Mutations in a nanobody against a DUF861 protein

A loop proline, flanked by a tyrosine and a valine, stands out at the site studied here on a DUF861 domain-containing protein from Rhodobacterales. The site also includes serine-rich stretches and several charged side chains.

Target sequence: MAARFFALDPHGPQGGIQPGSSIDIANVLSGTPNERSASFASLGARFDVGIFVSDAYEERIDDYPVFEVMVILDGHATAESDDGVVTALEPGRVYLLEPGWSGTWRQSEAVRKFTVVFQP

Starting nanobody: QVQLVETGGGLVQPGGSLKLSCAASGSIFRIYLMGWYRQAPGKQRELVATMNFKGFTASEDSVKGRFTISRDNAKNTVYLQMNSLKPEDTAVYYCNADRGYGKGGDYWGQGTQVTVSS

Predicted structure:
Amino acid sequence: MAARFFALDPHGPQGGIQPGSSIDIANVLSGTPNERSASFASLGARFDVGIFVSDAYEERIDDYPVFEVMVILDGHATAESDDGVVTALEPGRVYLLEPGWSGTWRQSEAVRKFTVVFQP
Amino acid sequence: QVQLVETGGGLVQPGGSLKLSCAASGSIFRIYLMGWYRQAPGKQRELVATMNFKGFTASEDSVKGRFTISRDNAKNTVYLQMNSLKPEDTAVYYCNADRGYGKGGDYWGQGTQVTVSS
Repeated sequence: MAARFFALDPHGPQGGIQPGSSIDIANVLSGTPNERSASFASLGARFDVGIFVSDAYEERIDDYPVFEVMVILDGHATAESDDGVVTALEPGRVYLLEPGWSGTWRQSEAVRKFTVVFQP
Repeated sequence: QVQLVETGGGLVQPGGSLKLSCAASGSIFRIYLMGWYRQAPGKQRELVATMNFKGFTASEDSVKGRFTISRDNAKNTVYLQMNSLKPEDTAVYYCNADRGYGKGGDYWGQGTQVTVSS
């Protein structure tokens, strides 16, 4: 495969954004996420760069499995750790979620984000 | 403890197709990196295709366009659709569940034999 240098389109790769299934509906506390996503690049599925879009919803997260960097493009959310720390997620800001994290994800509006996922 | 059971192997002619299934115990799909590997006699086990918990996939160049990994979350099952099979695809195919987080060992199935010959 030839190496590439390219911009990540904030509206998705060629072929567009497709319905996704990474949100476990058993953990949804409220709302209907209507998850859509696409991958820009992947290395053995252990390193993946993607885009995610979801409607307002709330989700319980237990023992998140990977490192994830989130670049918020649109919308707002909060992440409340089980230890009580609340992080506000805002457009133009970048966040890191570490493996093992547990807490509650709350989105009162649609969110669009780039994600970088690393599974060691 | 995660248990993985592969099915769907068999004897097929060159150019044929097979669909392998890997049934997992419990609801593990969203937590693990799932993969298909194969090992031909006298060769090292090699990666064929993987899928991460977000549903994104990767595959080895030699099978791109011919093999597709997919999953059915409701059945806790990962599939490998194999098309345009060639004699060099003959191998034992193994399903793997890997946390990828450095938490120790992978979980492996016992394998299913695929034989491509006329």

All structures and effects described here come from computation, and none has been measured in an experiment. Numbering runs sequentially along each chain, not by an antibody scheme. Residues belong to the binder unless marked as the target's.

Design 1. I31T and L33F change CDR1, where I31 grazes target P65 and L33 rests on target A45 and R46. The design is predicted to bind more tightly than the start, and both mutations are kept. T31 now packs against target P65, F33 reaches target Q119, and the backbones of T31 and F53 hydrogen-bond to that glutamine. The pair probably seats the loops more snugly around it.

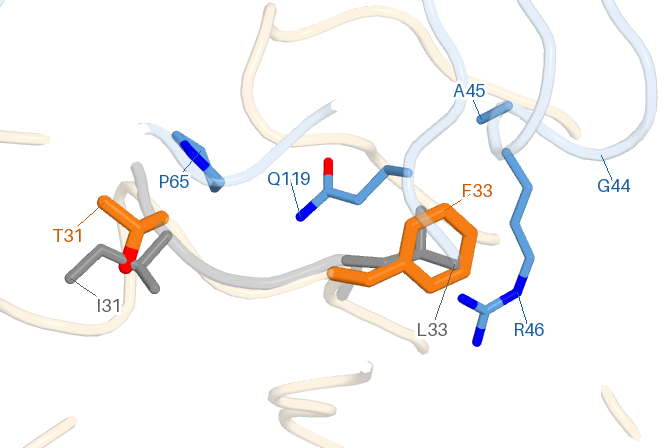
L33F and I31T, with old side chains gray, new ones orange, and target residues, including A45, R46, P65 and Q119, blue. These views use one predicted model apiece and draw its polar contacts as dashes; the text counts only contacts that most of the models share.

Design 2. F53H alters the CDR2 ring lying on target Y64, P65 and V66, while Y101N alters the CDR3 ring on target P99 and P120. Predicted binding is far worse than for design 1. No reliable pose emerges, though smaller, more polar side chains may suit these proline-rich surfaces poorly.

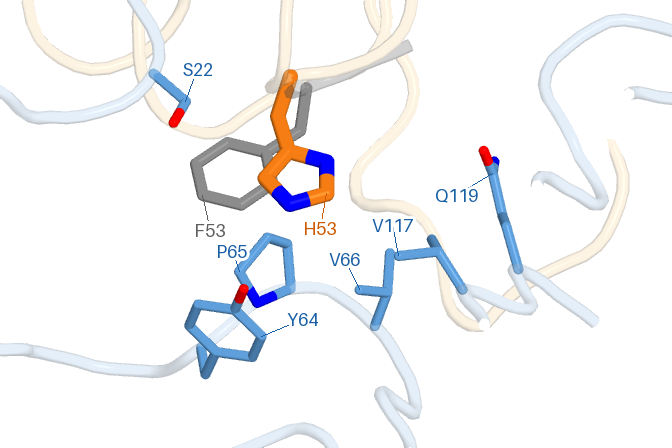
F53H beside target Y64, P65, V66 and Q119.

Design 3. T57N changes a residue that only brushes target S42 and A45, and K103L replaces a lysine paired with target D63. The design is predicted to bind far more weakly, and its placement is uncertain. Losing the charge pair is a plausible cause, but T57N may contribute.

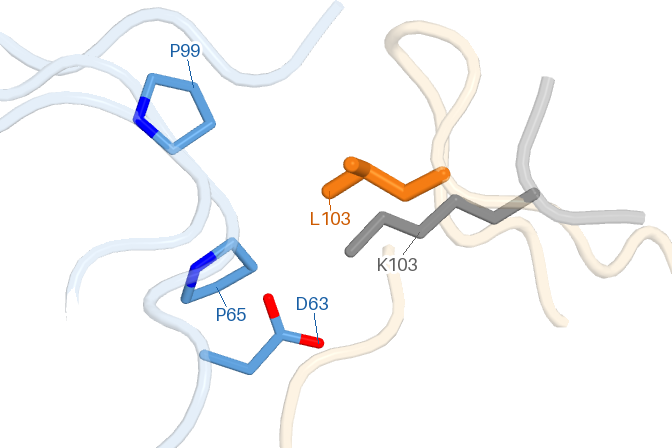
K103L near target D63, P65 and P99.

Design 4. F53Q, Y101N and K103Y replace the ring on target Y64 to V66, the ring on target P99 and P120, and the partner of target D63. Binding is predicted to be far worse. Without a dependable structure, lost packing and lost charge remain equally possible explanations.

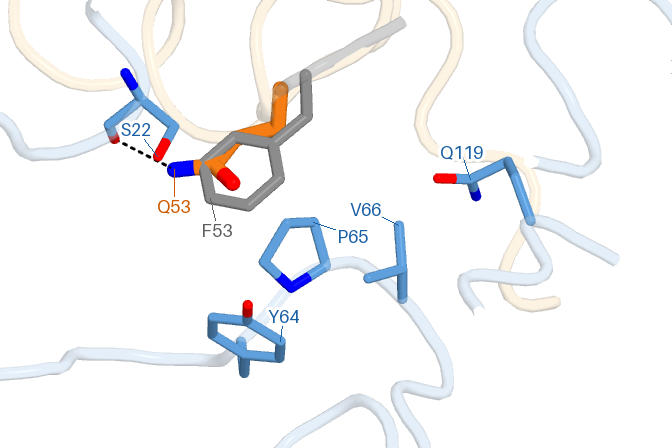
F53Q with target Y64, P65, V66 and Q119.

Design 5. T31I and F53L change two residues that touch target P65 and bond through their backbones to target Q119, while G100R changes a glycine just reaching target P120. The prediction is much weaker binding, so design 1 remains the best design so far. No trustworthy pose is available to show which mutation is responsible.

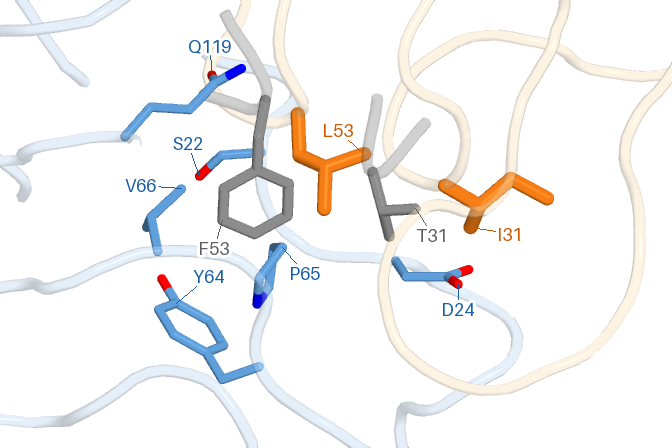
F53L and T31I around target Y64, P65, V66 and Q119.

Design 6. R30N replaces an arginine that pairs with target D24 and bonds to the backbone of target S21 and S22, and F53I replaces the ring on target Y64 to V66. This design is predicted to bind better, and both mutations carry forward. N30 holds target S22, I53 covers target P65 and V66, and F29 settles onto target S21, I23 and D24. That new packing may outweigh the loss of the T31 contacts and of the salt bridge from D98 to target R46.

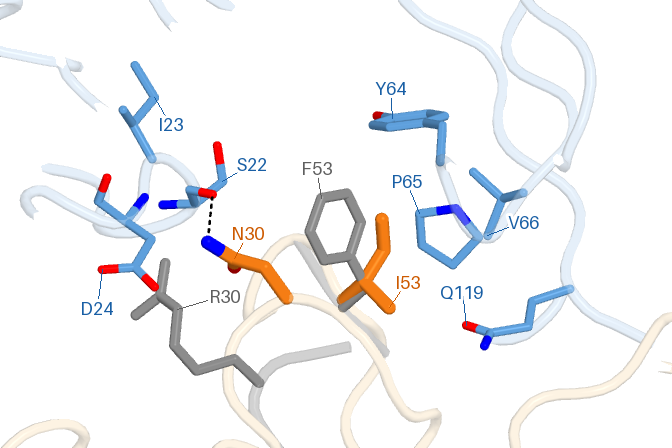
F53I and R30N near target S22, D24, P65 and V66.

Design 7. I53F exchanges the isoleucine on target P65 and V66 for the original phenylalanine. Compared with design 6, it is predicted to bind far more weakly. F53 regains target Y64 and the backbone bond to target Q119, but F29 leaves the target. The larger ring may be incompatible with the way CDR1 sits when it carries N30.

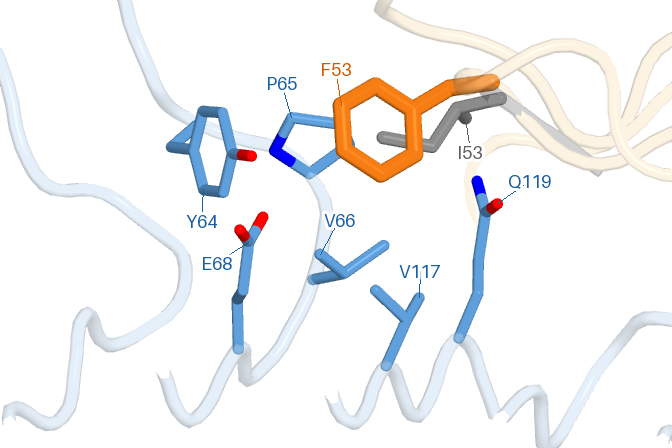
I53F against target Y64, P65, V66 and Q119.

Design 8. N30Y replaces the asparagine that touches and hydrogen-bonds to target S22. Predicted binding is tighter, making this the best design so far. Y30 spreads across target S22, I23 and D24 as F29 loses its contacts. T31 recovers its bond to target Q119, and Y101 gains one to the backbone of target F67. The tyrosine seems to take over the packing role of F29.

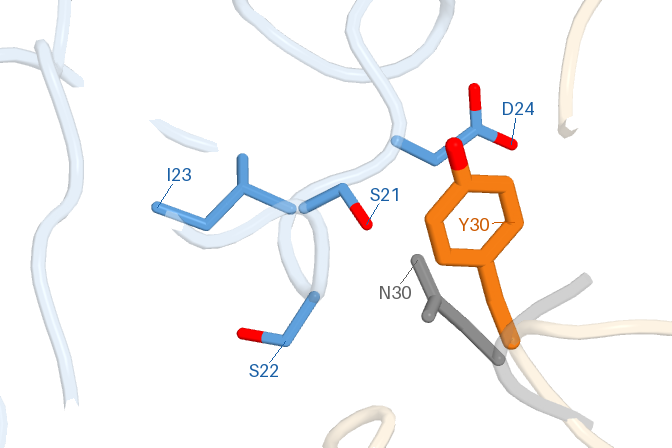
N30Y along target S21, S22, I23 and D24.

Design 9. F33M, F56M and Y101F change three rings. F33 touches target A45, R46 and Q119; F56 covers target S37 to S39, D48 and F52; and Y101 bonds to the backbone of target F67 and F118 amid broad packing. The design is predicted to bind much worse. M56 and F101 keep their packing partners, but F101 lacks the hydrogen bonds and M33 loses target R46. The missing hydroxyl may leave target backbone groups unsatisfied, although its effect is not isolated.

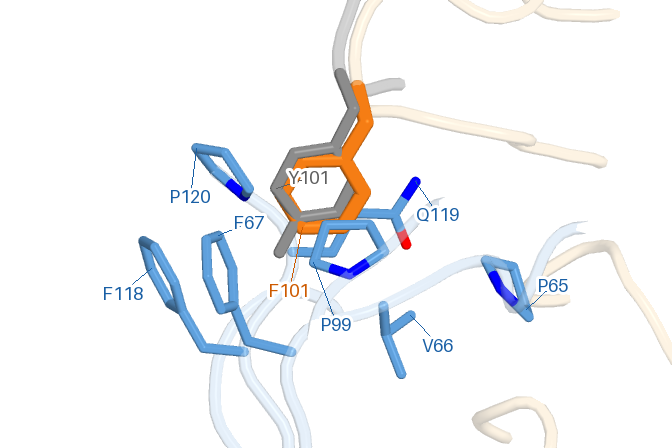
Y101F among target V66, F67, P99, F118 and P120.

Design 10. F29V changes a residue with no lasting target contact, Y30R replaces the ring on target S22 to D24, and I53F replaces the isoleucine on target P65 and V66. The combination is predicted to bind more tightly than design 8 and becomes the best design so far. R30 bonds to the backbone of target S22 and lies on target D24. F53 contacts target S22, Y64 to V66 and Q119, while K54 and F56 lose target F52. Only F29V separates this sequence from design 1. Since V29 makes no steady contact either, its benefit is probably indirect, perhaps through the shape of CDR1.

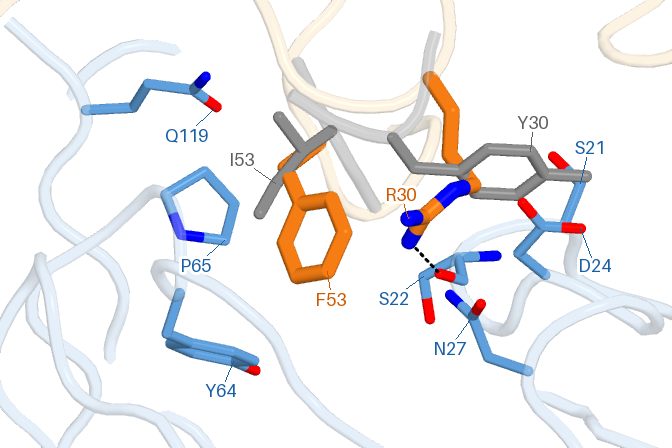
I53F and Y30R with target S22, D24, Y64, P65 and Q119.

Design 11. K54M replaces a lysine that pairs with target E68 and touches target V117, and F56V replaces the ring over target S37 to S39 and D48. Predicted binding is essentially unchanged, and neither mutation is kept. M54 meets target F52 and V117, V56 meets target A45 and D48, and D98 pairs with target R46. These contacts may offset the lost lysine salt bridge and the hydrogen bonds that Y101 gives up.

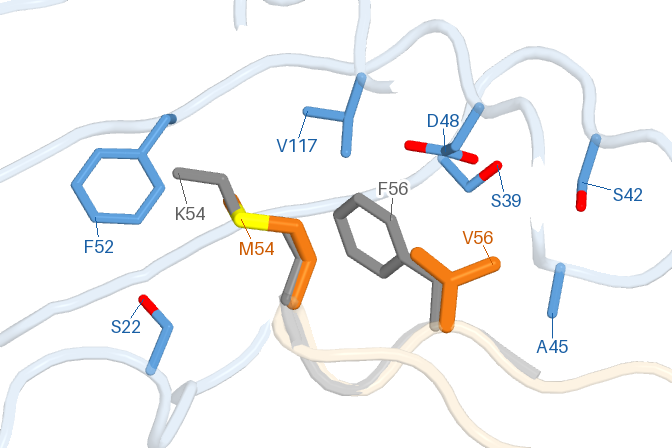
F56V and K54M near target A45, D48, F52 and V117.

Design 12. Y32T changes a CDR1 residue in only faint contact with target Q119. The design is predicted to bind worse. T32 is just as peripheral, but R99 loses a salt bridge to target D63 and Y101 loses target V66 and F67, despite gains elsewhere. Y32 may therefore help position CDR3.

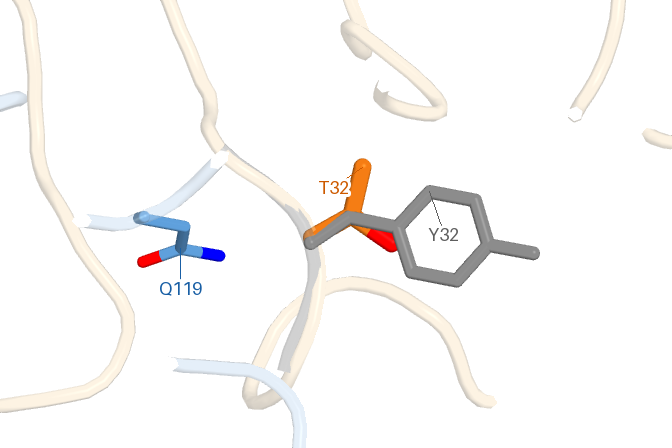
Y32T beside target Q119.

Design 13. N52M, F56Y and A58I all lie in CDR2. N52 bonds to the backbone of target A45, F56 covers target S37 to S39 and D48, and A58 sits against target G44. Far weaker binding is predicted, with no credible placement on the target. Crowding is a possible cause, since every replacement is bulkier, and methionine also cannot supply the asparagine's hydrogen bond.

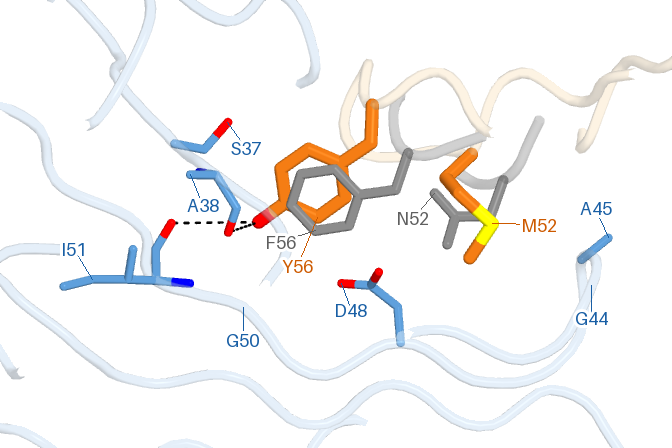
F56Y and N52M near target S37, A38, G44, A45 and D48.

Design 14. F33Y adds a hydroxyl to the ring on target A45, R46 and Q119, and K54L replaces the partner of target E68. The design is predicted to bind more weakly. Y33 gains a bond to the backbone of target G44, while L54 keeps only target V117. The lost salt bridge may matter, but design 11 tolerates that loss, so the contacts do not settle the cause.

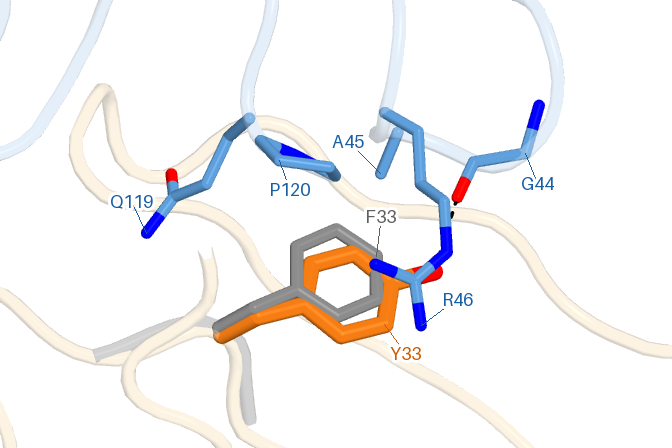
F33Y with target G44, A45, R46 and Q119.

Design 15. Y32T and F56V replace the tyrosine skimming target Q119 and the ring on target S37 to S39 and D48. Predicted binding stays about level with design 10, which is retained. V56 touches target A45 and D48, and CDR3 loses the same contacts as in design 12. That comparison suggests valine makes up for some of the cost of Y32T.

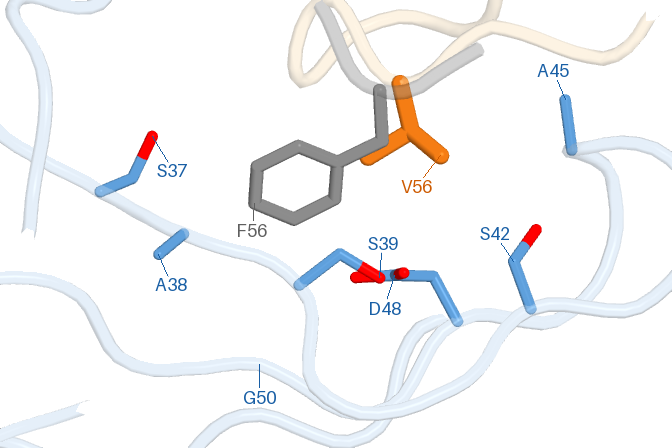
F56V over target S37, A38, S39, A45 and D48.

Design 16. Y32T, at the fringe of target Q119, accompanies K54M, which replaces the lysine on target E68 and V117. The prediction is worse binding. M54 packs against target F52 and V117, but R99 again loses target D63, and Y101 loses target V66 and F67. These losses recur in every Y32T design, supporting an indirect role for the tyrosine.

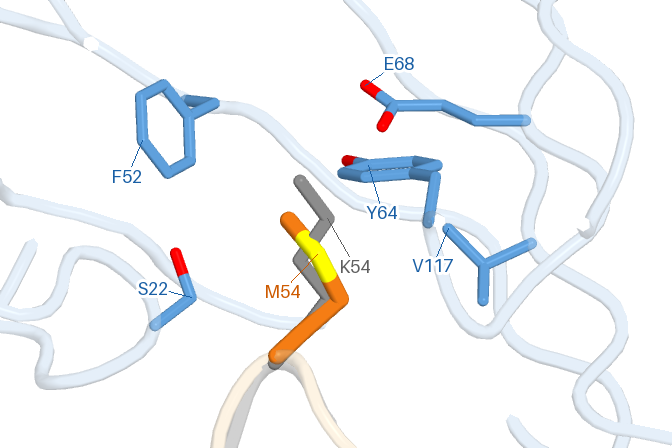
K54M among target F52, Y64, E68 and V117.

Design 17. R30Y replaces the arginine that bonds to target S22 and rests on target D24. The design is predicted to bind far more weakly. Y30 covers target S22 to D24 as in design 8, but T31 loses target P65, and Y101 loses target V66 and F67. The value of Y30 apparently depends on its companions, which are F29 and I53 there and V29 and F53 here.

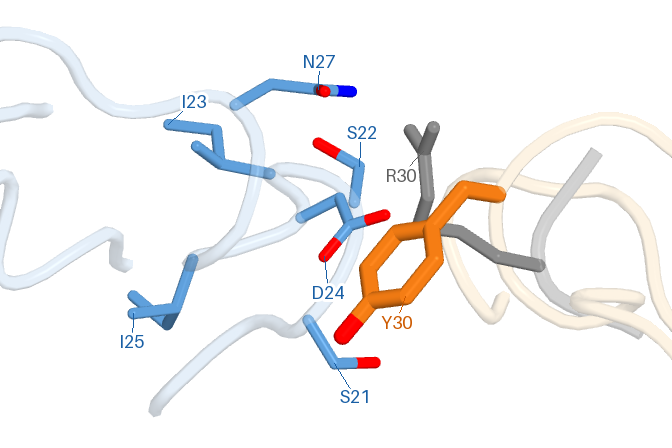
R30Y along target S22, I23 and D24.

Design 18. N52S shortens the residue bonded to the backbone of target A45, and R99T replaces an arginine paired with target D63. Predicted binding is much worse. S52 hardly reaches the target, T99 makes no stable contact, and F53 and F56 lose some packing. The loss of either polar anchor could be responsible.

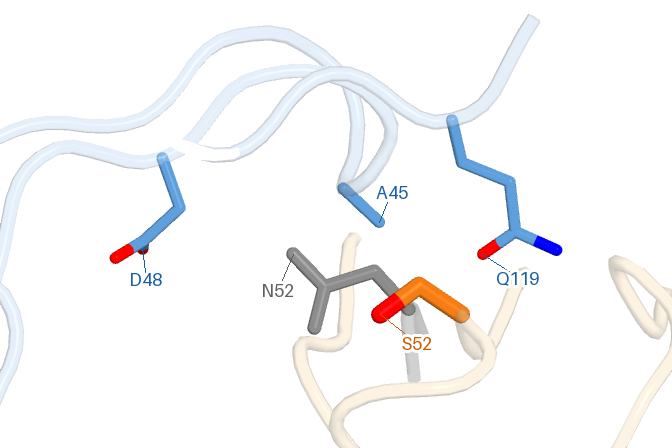
N52S near target A45, D48 and Q119.

Design 10 is the best overall. It carries F29V, I31T and L33F, has a confidently modelled interface, and is predicted to bind far better than the start.

Final sequence: QVQLVETGGGLVQPGGSLKLSCAASGSIVRTYFMGWYRQAPGKQRELVATMNFKGFTASEDSVKGRFTISRDNAKNTVYLQMNSLKPEDTAVYYCNADRGYGKGGDYWGQGTQVTVSS

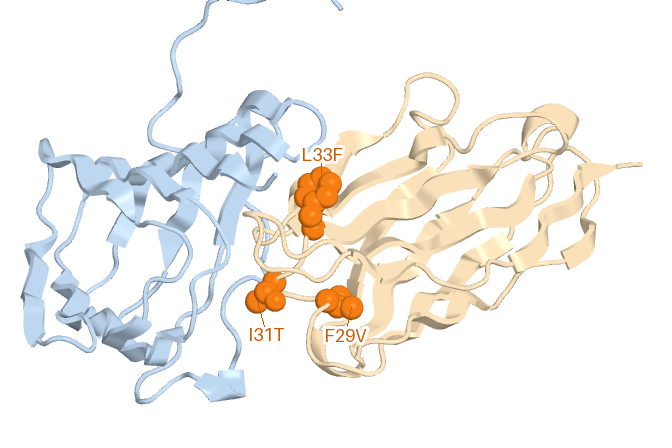
The final complex, with the target pale blue, the binder pale orange, and side chains that differ from the start as orange spheres.

The predictions favor a binder that combines nonpolar packing with hydrogen bonds involving the backbone. F53 covers target Y64 to V66, Y101 packs on target P99 and P120 while bonding to target F67 and F118, and T31 and F33 close around target Q119. Favored polar anchors are N52 at target A45 and the positive charges of R99 and K103 at target D63, although the evidence for these, as for Y101, comes from combined mutations. Valine at 29 and tyrosine at 32 appear to help indirectly.

Positions 30 and 53 are best chosen together: arginine goes with F53, whereas asparagine or tyrosine fares well with I53. Position 56 accepts valine, and in its company 54 accepts methionine. The predictions argue against threonine at 32, and against combinations that put polar residues at 53, remove the hydroxyl or ring of Y101, strip the charges facing target D63, or add bulk at 52, 56 and 58.